The target is the ethyl tert-butyl ether degradation protein EthD.

Target sequence: MIKSIALLTRKDGMTREEFLRHWVDDHAPMALSVPGLRRYVLSLIVDEPSRADIPDQQVQADGIAELWYDDKASMQQALESPEMKALRAHGAIFIGRIKMFITEEKVIIAGGQAA

Starting nanobody (VHH) binder, numbered sequentially along the chain: QVQLVESGGGLVQPGGSLRLSCAASGSTSSPPLMGWYRQAPGKQRELVAHITKRGHDFYADSVKGRFTISRDNAKNTVYLQMNSLKPEDTAVYYCNERGASEEPVSRGGLRVYESWGQGTQVTVSS

The two are predicted to dock like this:
Amino acid sequence: MIKSIALLTRKDGMTREEFLRHWVDDHAPMALSVPGLRRYVLSLIVDEPSRADIPDQQVQADGIAELWYDDKASMQQALESPEMKALRAHGAIFIGRIKMFITEEKVIIAGGQAA
Amino acid sequence: QVQLVESGGGLVQPGGSLRLSCAASGSTSSPPLMGWYRQAPGKQRELVAHITKRGHDFYADSVKGRFTISRDNAKNTVYLQMNSLKPEDTAVYYCNERGASEEPVSRGGLRVYESWGQGTQVTVSS
């Protein structure tokens, strides 16, 4: 399973409230029809703690988007789809800076189970 | 329950125009996203165009420059103006809406939802 992680910074002059309206209200629904996208999560940043024993990394982000695919081939097919092209075109309206990582998960502790 | 009702389909000659309409009934607010998909016989359903309630639109490459999507948020209605129609545009056109609603606390946040119309036939033939 492949996971894409995107650190998002809003455009200059945009308030955080405006950014969240574009991102959460308008942007998120577009992901529903993207082929091969297994899970999509918007991670809202609520705190930025520091450790006294390790210097901070200088990273600025207003939100983190997380996207899961079965494998790299499925991710590539999704990226070429009209639905993903639409999602990215909309993102360019409110995202000023972006940093993306393509990762593989090593699950150490599994999540909750349905009751 | 939201119901989407399409209208405006029909038979038209190549180079002609049609205007599709889709009204959402049973909704209390404008959905964040409304759009049009189409499905030709033996083909997968494909995105044609969509528009956010803030007016940001997107078009599939095959229709860009020929089709124009618009919406009236007060009426919860989306329109598709289709110009310079080609035989390749022949399909059933489906209206779609998407949004997000709060989920129960046990599910942690927003749930994305969607609704589909029944479809309207567009046929482009001599």
């Amino acid at each position: 399973m492949i996971k894409s992680i995107a650190l998002l910074t809003r455009k200059d002059g945009m308030t955080r409230e405006e950014f969240l309206r574009h991102w959460v209200d308008d942007h998120a629904p577009m992901a529903l029809s993207v082929p091969g996208l297994r899970r999509y999560v918007l991670s809202l940043i609520v705190d930025e703690p520091s450790r006294a024993d390790i210097p901070d990394q200088q990273v600025q982000a207003d939100g983190i988007a997380e996207l899961w695919y079965d494998d790299k081939a499925s991710m590539q097919q999704a990226l070429e789809s009209p639905e993903m092209k639409a999602l990215r075109a909309h993102g360019a309206i409110f995202i000023g800076r972006i940093k993306m990582f393509i990762t593989e998960e090593k699950v150490i502790i599994a999540g909750g189970q349905a009751a | 329950q939201v119901q989407l009702v399409e209208s405006g389909g029909g038979l038209v000659q190549p180079g002609g125009s049609l205007r599709l309409s889709c009204a959402a009934s049973g909704s209390t607010s404008s959905p964040p996203l409304m759009g049009w998909y189409r499905q030709a016989p033996g083909k997968q359903r494909e995105l044609v165009a969509h528009i956010t309630k803030r007016g940001h639109d997107f078009y599939a490459d095959s229709v860009k420059g020929r089709f124009t999507i618009s919406r009236d948020n007060a009426k919860n209605t989306v329109y598709l103006q289709m110009n310079s129609l080609k035989p390749e545009d022949t399909a059933v056109y489906y209206c779609n809406e998407r949004g997000a609603s709060e989920e129960p606390v046990s599910r942690g946040g927003l749930r994305v939802y969607e609704s589909w119309g029944q479809g309207t036939q567009v046929t482009v033939s001599s």

All structures and binding effects described here are computed predictions, and none has been measured.

Q: What happens with F58V, which trades an aromatic ring in the binder's CDR2 for a small branched side chain?

A: The change is expected to reduce affinity. Neither version can be placed on the target with confidence, so no contacts are available to explain why. The starting design remains the parent, the best design so far, on which the next trial is built.

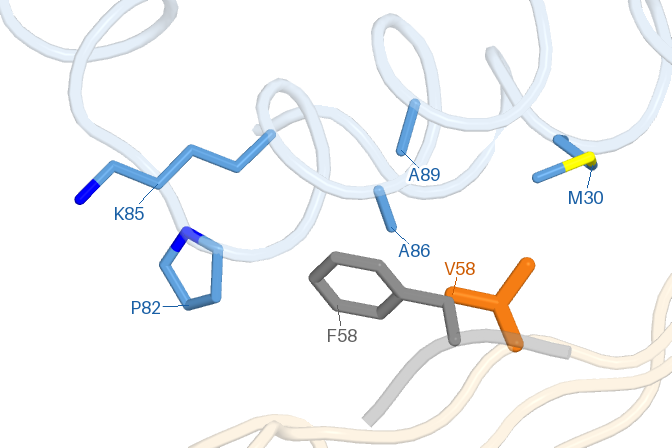
F58V is shown with target M30, P82, K85, A86 and A89, with the old side chain in gray, the new one in orange and target residues in blue. Throughout, dashed lines are the polar contacts of just the one model drawn; only those that persist from model to model count as bonds in the text.

Q: How does A100P, a proline in CDR3, compare with the parent?

A: Predicted affinity is about the same, and A100 stays. Proline restricts the backbone, but the binding orientation is uncertain with or without it.

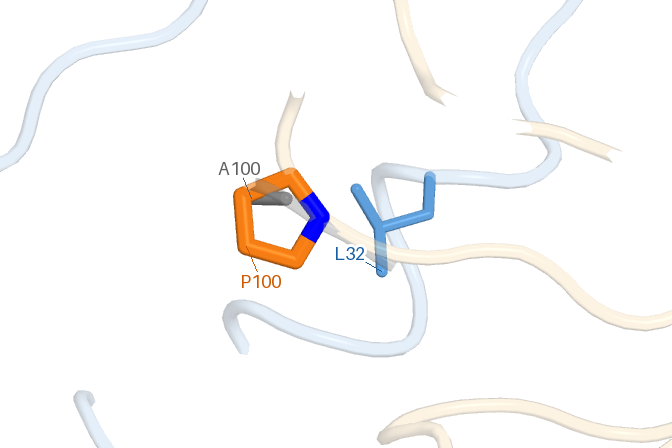
A100P is shown with target L32, the old binder overlaid on the new pose.

Q: What about taking a proline out of CDR1, with P32L?

A: Here we expect reduced affinity, so the binder keeps P32. There is still no reliable model of the complex to supply a reason.

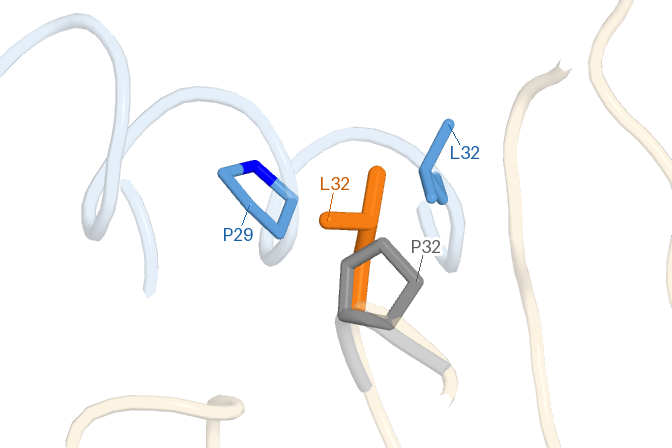
The binder's P32L is shown with target P29 and L32, the old binder overlaid on the new pose.

Q: What does H56V/F58W, a pair of changes in CDR2, do?

A: It is expected to enhance affinity, and this design becomes the parent. The binder now takes a well-defined position against a helical surface of the target. Its V56 rests against target D26 and H90, and its W58 lies on target A86. A broad ring plausibly suits the shallow surface around an alanine, while valine offers compact packing nearby. Because the changes arrive together, neither can claim the gain alone.

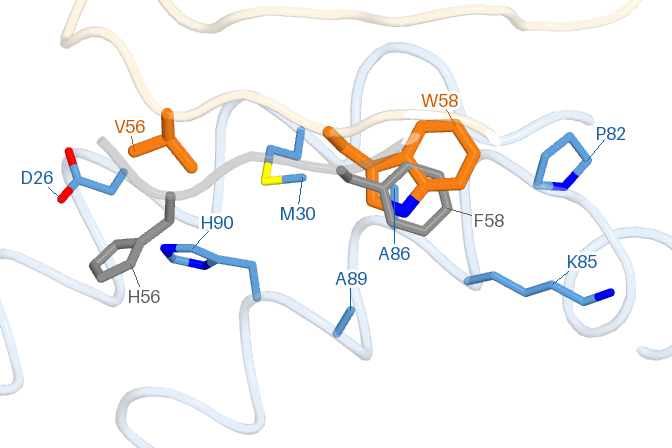
H56V/F58W is shown with target D26, M30, P82, K85, A86, A89 and H90.

Q: Staying in CDR2, what follows from R54N, which removes a positive charge?

A: Affinity is expected to hold roughly steady, and the parent keeps R54. The arginine lies against target D25 and forms a salt bridge with target D26, but it also sits near the like charge of target R21. Asparagine makes a hydrogen bond to D26 instead. Elsewhere, binder P32 and T52 gain packing with target P29 and M30, respectively, while binder L33 and L47 lose it with target S33 and P82. Giving up an attraction and a repulsion together may come out about even.

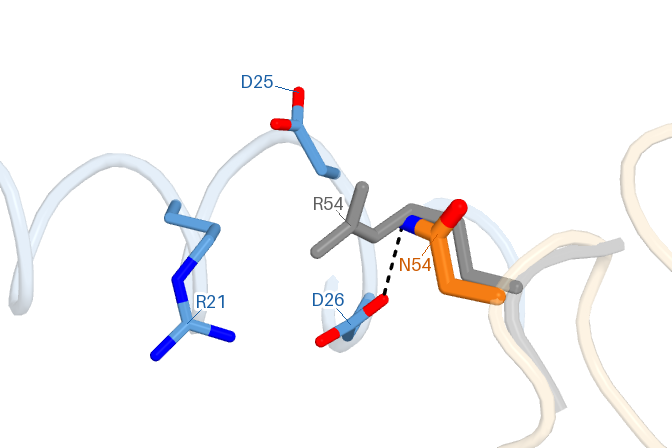
R54N is shown with target R21, D25 and D26.

Q: How does the binder fare with V112R in CDR3?

A: Enhanced affinity is predicted, and R112 is carried forward. The valine only grazes target L32. Arginine packs against that leucine and hydrogen-bonds to the target backbone at L32, V34 and L37. Its length and its hydrogen-bond donors probably account for the gain: backbone carbonyls can offer polar partners even where the side chains are hydrophobic.

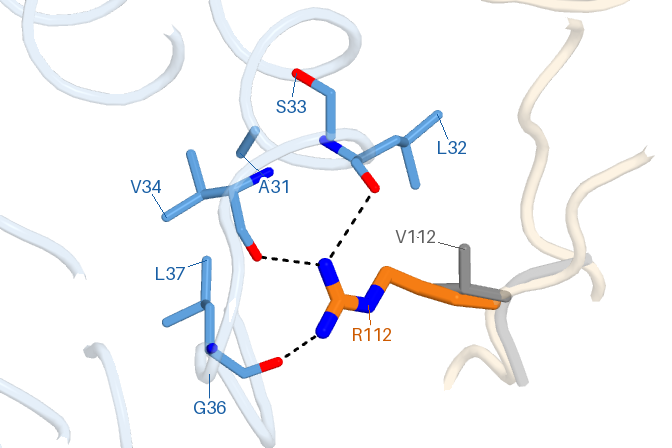
V112R is shown with target A31, L32, S33, V34, G36 and L37.

Q: And an arginine in CDR1, with S30R?

A: This one is expected to reduce affinity and is set aside. Neither serine nor arginine keeps a lasting contact with the target here, so the contacts leave the loss unexplained.

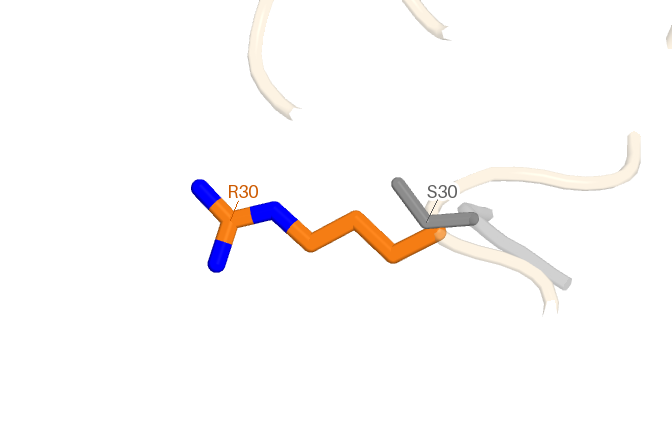
S30R is shown with no target residue near enough to draw.

Q: What comes of P32N/G108S, which puts small polar side chains in CDR1 and CDR3?

A: The pair is predicted to reduce affinity, and the parent stands. Binder P32 fits against target P29 and L32, whereas asparagine keeps only the leucine contact. Binder S108 brushes target R39, where glycine had no stable partner. Binder R98 gains a hydrogen bond to the backbone of target L32, but binder R112 loses its bonds to the backbone of target L32 and V34. Those losses may outweigh the gains, though either change could be responsible.

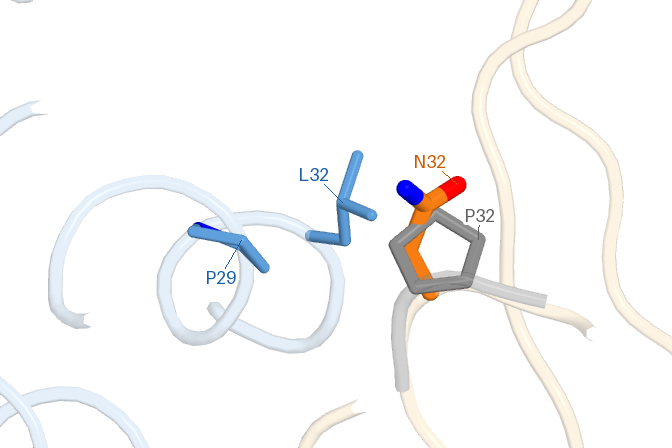
The binder's P32N is shown with target P29 and L32.

Q: What if that CDR1 position changes alone, as P32R?

A: We expect it to reduce affinity, so proline stays. Arginine still meets target P29 and L32, and binder V56 picks up target M30. However, binder H50 loses M30, and binder R112 again gives up its bonds to the backbone of target L32 and V34. Designs with leucine, asparagine and arginine here all fall behind their parents, which suggests that proline contributes loop shape as well as contact.

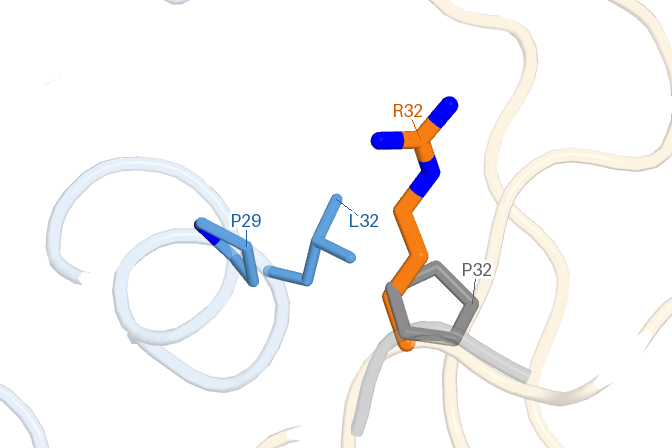
The binder's P32R is shown with target P29 and L32.

Q: Where does P31L/W58Y, with a change each in CDR1 and CDR2, take us?

A: Together the changes are expected to enhance affinity, and both enter the parent. Binder position 31 has no persistent target contact as either proline or leucine. Binder Y58 keeps the packing that tryptophan had with target A86 and adds target K85, whose long aliphatic stem is a reasonable partner for a ring. That may help, but an effect of L31 on its loop cannot be separated from it.

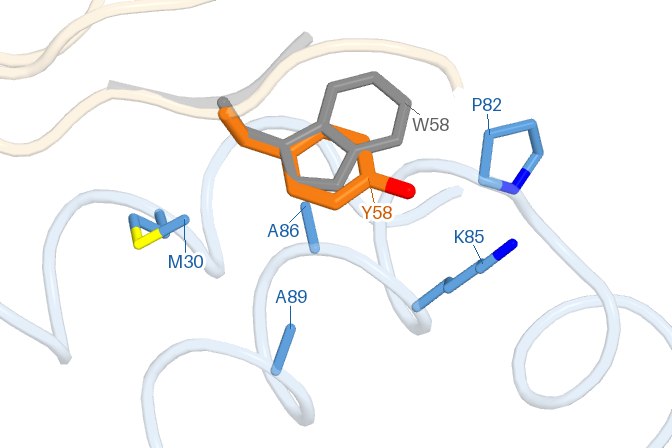
W58Y is shown with target M30, P82, K85, A86 and A89.

Q: What is the effect of replacing two CDR3 arginines, with R107Y/R112T?

A: Predicted affinity is reduced, and neither change is kept. Binder Y107 settles against target R39, where R107 had no regular contact. In this parent, though, R112 packs against target L32 and hydrogen-bonds to the target backbone at A31, L32, V34 and L37, and threonine retains only a glancing touch on L32. Like the original valine, it is probably too short to reach that backbone.

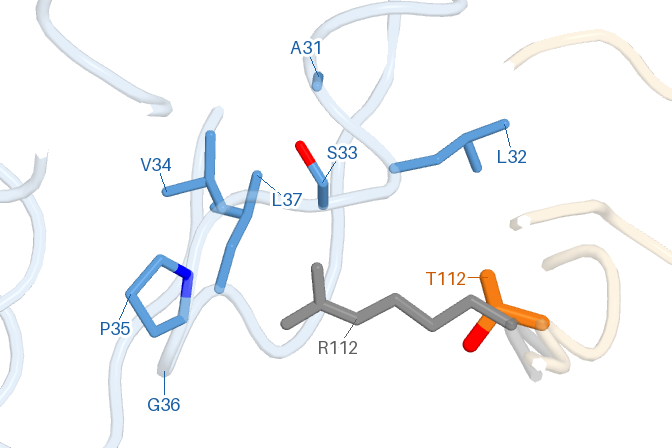
R112T is shown with target A31, L32, S33, V34, P35, G36 and L37.

Q: Suppose CDR3 takes on a negative charge through S106D. What then?

A: Little difference in affinity is expected, and S106 remains. Serine has no consistent target partner, and aspartate only skims target R39, Q113 and A114. An opposite charge is nearby, but so light a contact apparently adds little.

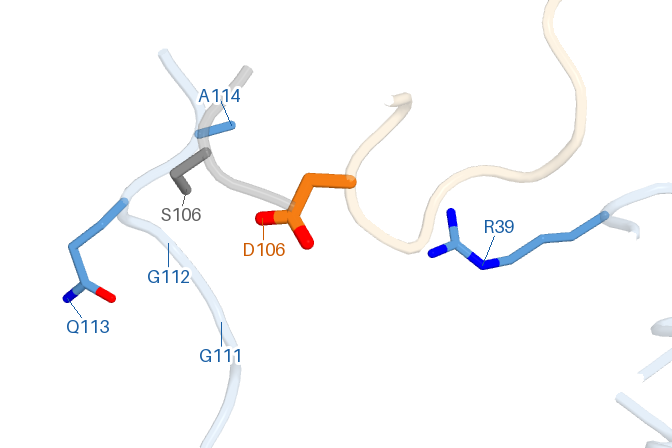
S106D is shown with target R39, G111, G112, Q113 and A114, the old binder overlaid on the new pose.

Q: Back in CDR2, how does T52W/Y58R turn out?

A: It is expected to reduce affinity sharply and is dropped. In the parent, T52 lightly touches target D26, P29 and M30, and Y58 lies on target K85 and A86. After the changes, the binder no longer has a dependable placement. Tryptophan may be too bulky for the space around threonine, and arginine removes a ring while bringing positive charge toward target K85. Either could contribute.

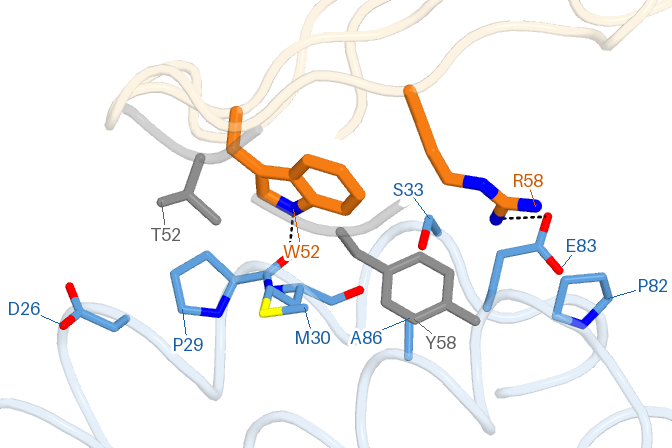
T52W/Y58R is shown with target D26, P29, M30, S33, P82, E83 and A86.

Q: What should we expect from R98V, near the start of CDR3?

A: This change is expected to enhance affinity, giving a new parent. Valine packs against target L32 and S33 just as arginine did, and a short, uncharged side chain may be easier to bury there. Other contacts shift too: binder L31 now meets target D25, binder L33 meets target P29, and binder T52 hydrogen-bonds to target D26. In exchange, binder P32 and L33 lose their packing with target L32 and S33, respectively, and binder R112 loses its bond to the backbone of target V34. Some of the benefit may come from this resettling.

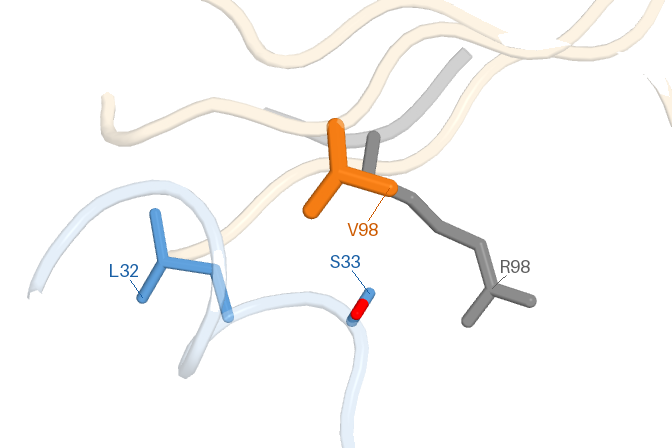
R98V is shown with target L32 and S33.

Q: What does L31I, which swaps a CDR1 leucine for its isomer, do?

A: A large reduction in affinity is predicted, so L31 stays. Leucine rests on target D25, while isoleucine finds no lasting contact. Binder L33 also loses target P29, and binder T52 loses both its packing and its hydrogen bond with target D26, although a backbone hydrogen bond appears between binder R107 and target R39. Isoleucine branches closer to the backbone, which may shift the loop and disturb its neighbours.

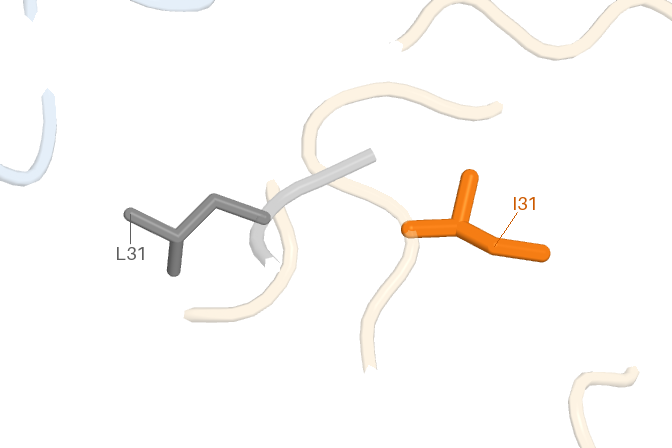
L31I is shown with the old binder overlaid on the new pose and no target residue near enough to draw.

Q: How about E102Y/G109E, both in CDR3?

A: The pair is expected to reduce affinity greatly, and the parent is retained. Neither position holds a contact with the target before or after. Yet binder L31, L33 and H50 lose their packing with target D25, P29 and M30, respectively, while binder V56 gains M30. The effect seems indirect, perhaps through the shape of CDR3, and the contacts do not reveal which change causes it.

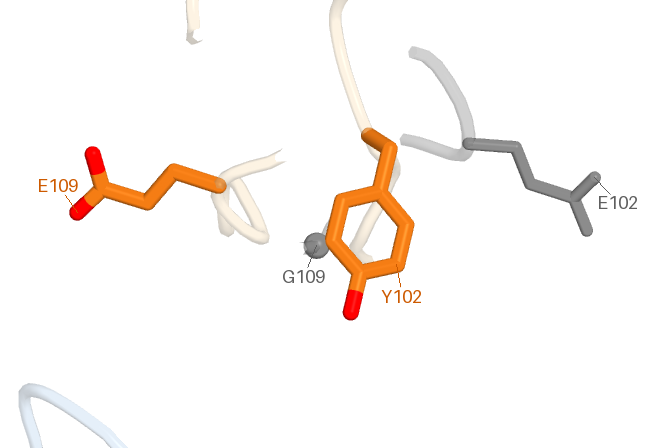
E102Y/G109E is shown with the old binder overlaid on the new pose and no target residue near enough to draw.

The best design overall carries P31L/H56V/F58Y/R98V/V112R. It has a confidently modelled interface and is expected to bind far more strongly than the starting nanobody.

Final sequence: QVQLVESGGGLVQPGGSLRLSCAASGSTSSLPLMGWYRQAPGKQRELVAHITKRGVDYYADSVKGRFTISRDNAKNTVYLQMNSLKPEDTAVYYCNEVGASEEPVSRGGLRRYESWGQGTQVTVSS

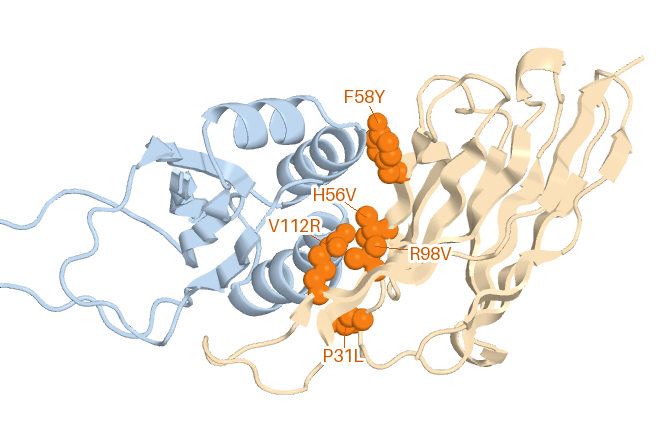
The whole final complex is shown with the target in pale blue, the binder in pale orange and the side chains that differ from the start as orange spheres.

What, then, does EthD want from a binder? The predictions favor close packing along the target's helical stretch from D25 to S33. Binder L31 covers target D25, binder L33 covers P29 and M30, and binder H50 also meets M30. Compact valines serve at binder position 56, against target D26 and H90, and at position 98, against target L32 and S33. An aromatic ring is favored at binder position 58, where tyrosine covers target K85 and A86.

Polar contacts complete the modelled interface. Target D26 takes a hydrogen bond from binder T52 and a salt bridge from binder R54, although asparagine at 54 does about as well. Binder position 112 favors a long donor, arginine, that reaches the target backbone at L32. In the binder's unvaried framework, Y37 hydrogen-bonds to target E83, L47 lies against target P82 and E83, and D61 pairs with target K85.

The predictions argue against replacing binder P32, shortening R112, putting isoleucine at 31, or combining bulk at 52 with positive charge at 58. They also call for care with binder loop positions that do not touch the target, since S30R and E102Y/G109E are both expected to reduce affinity.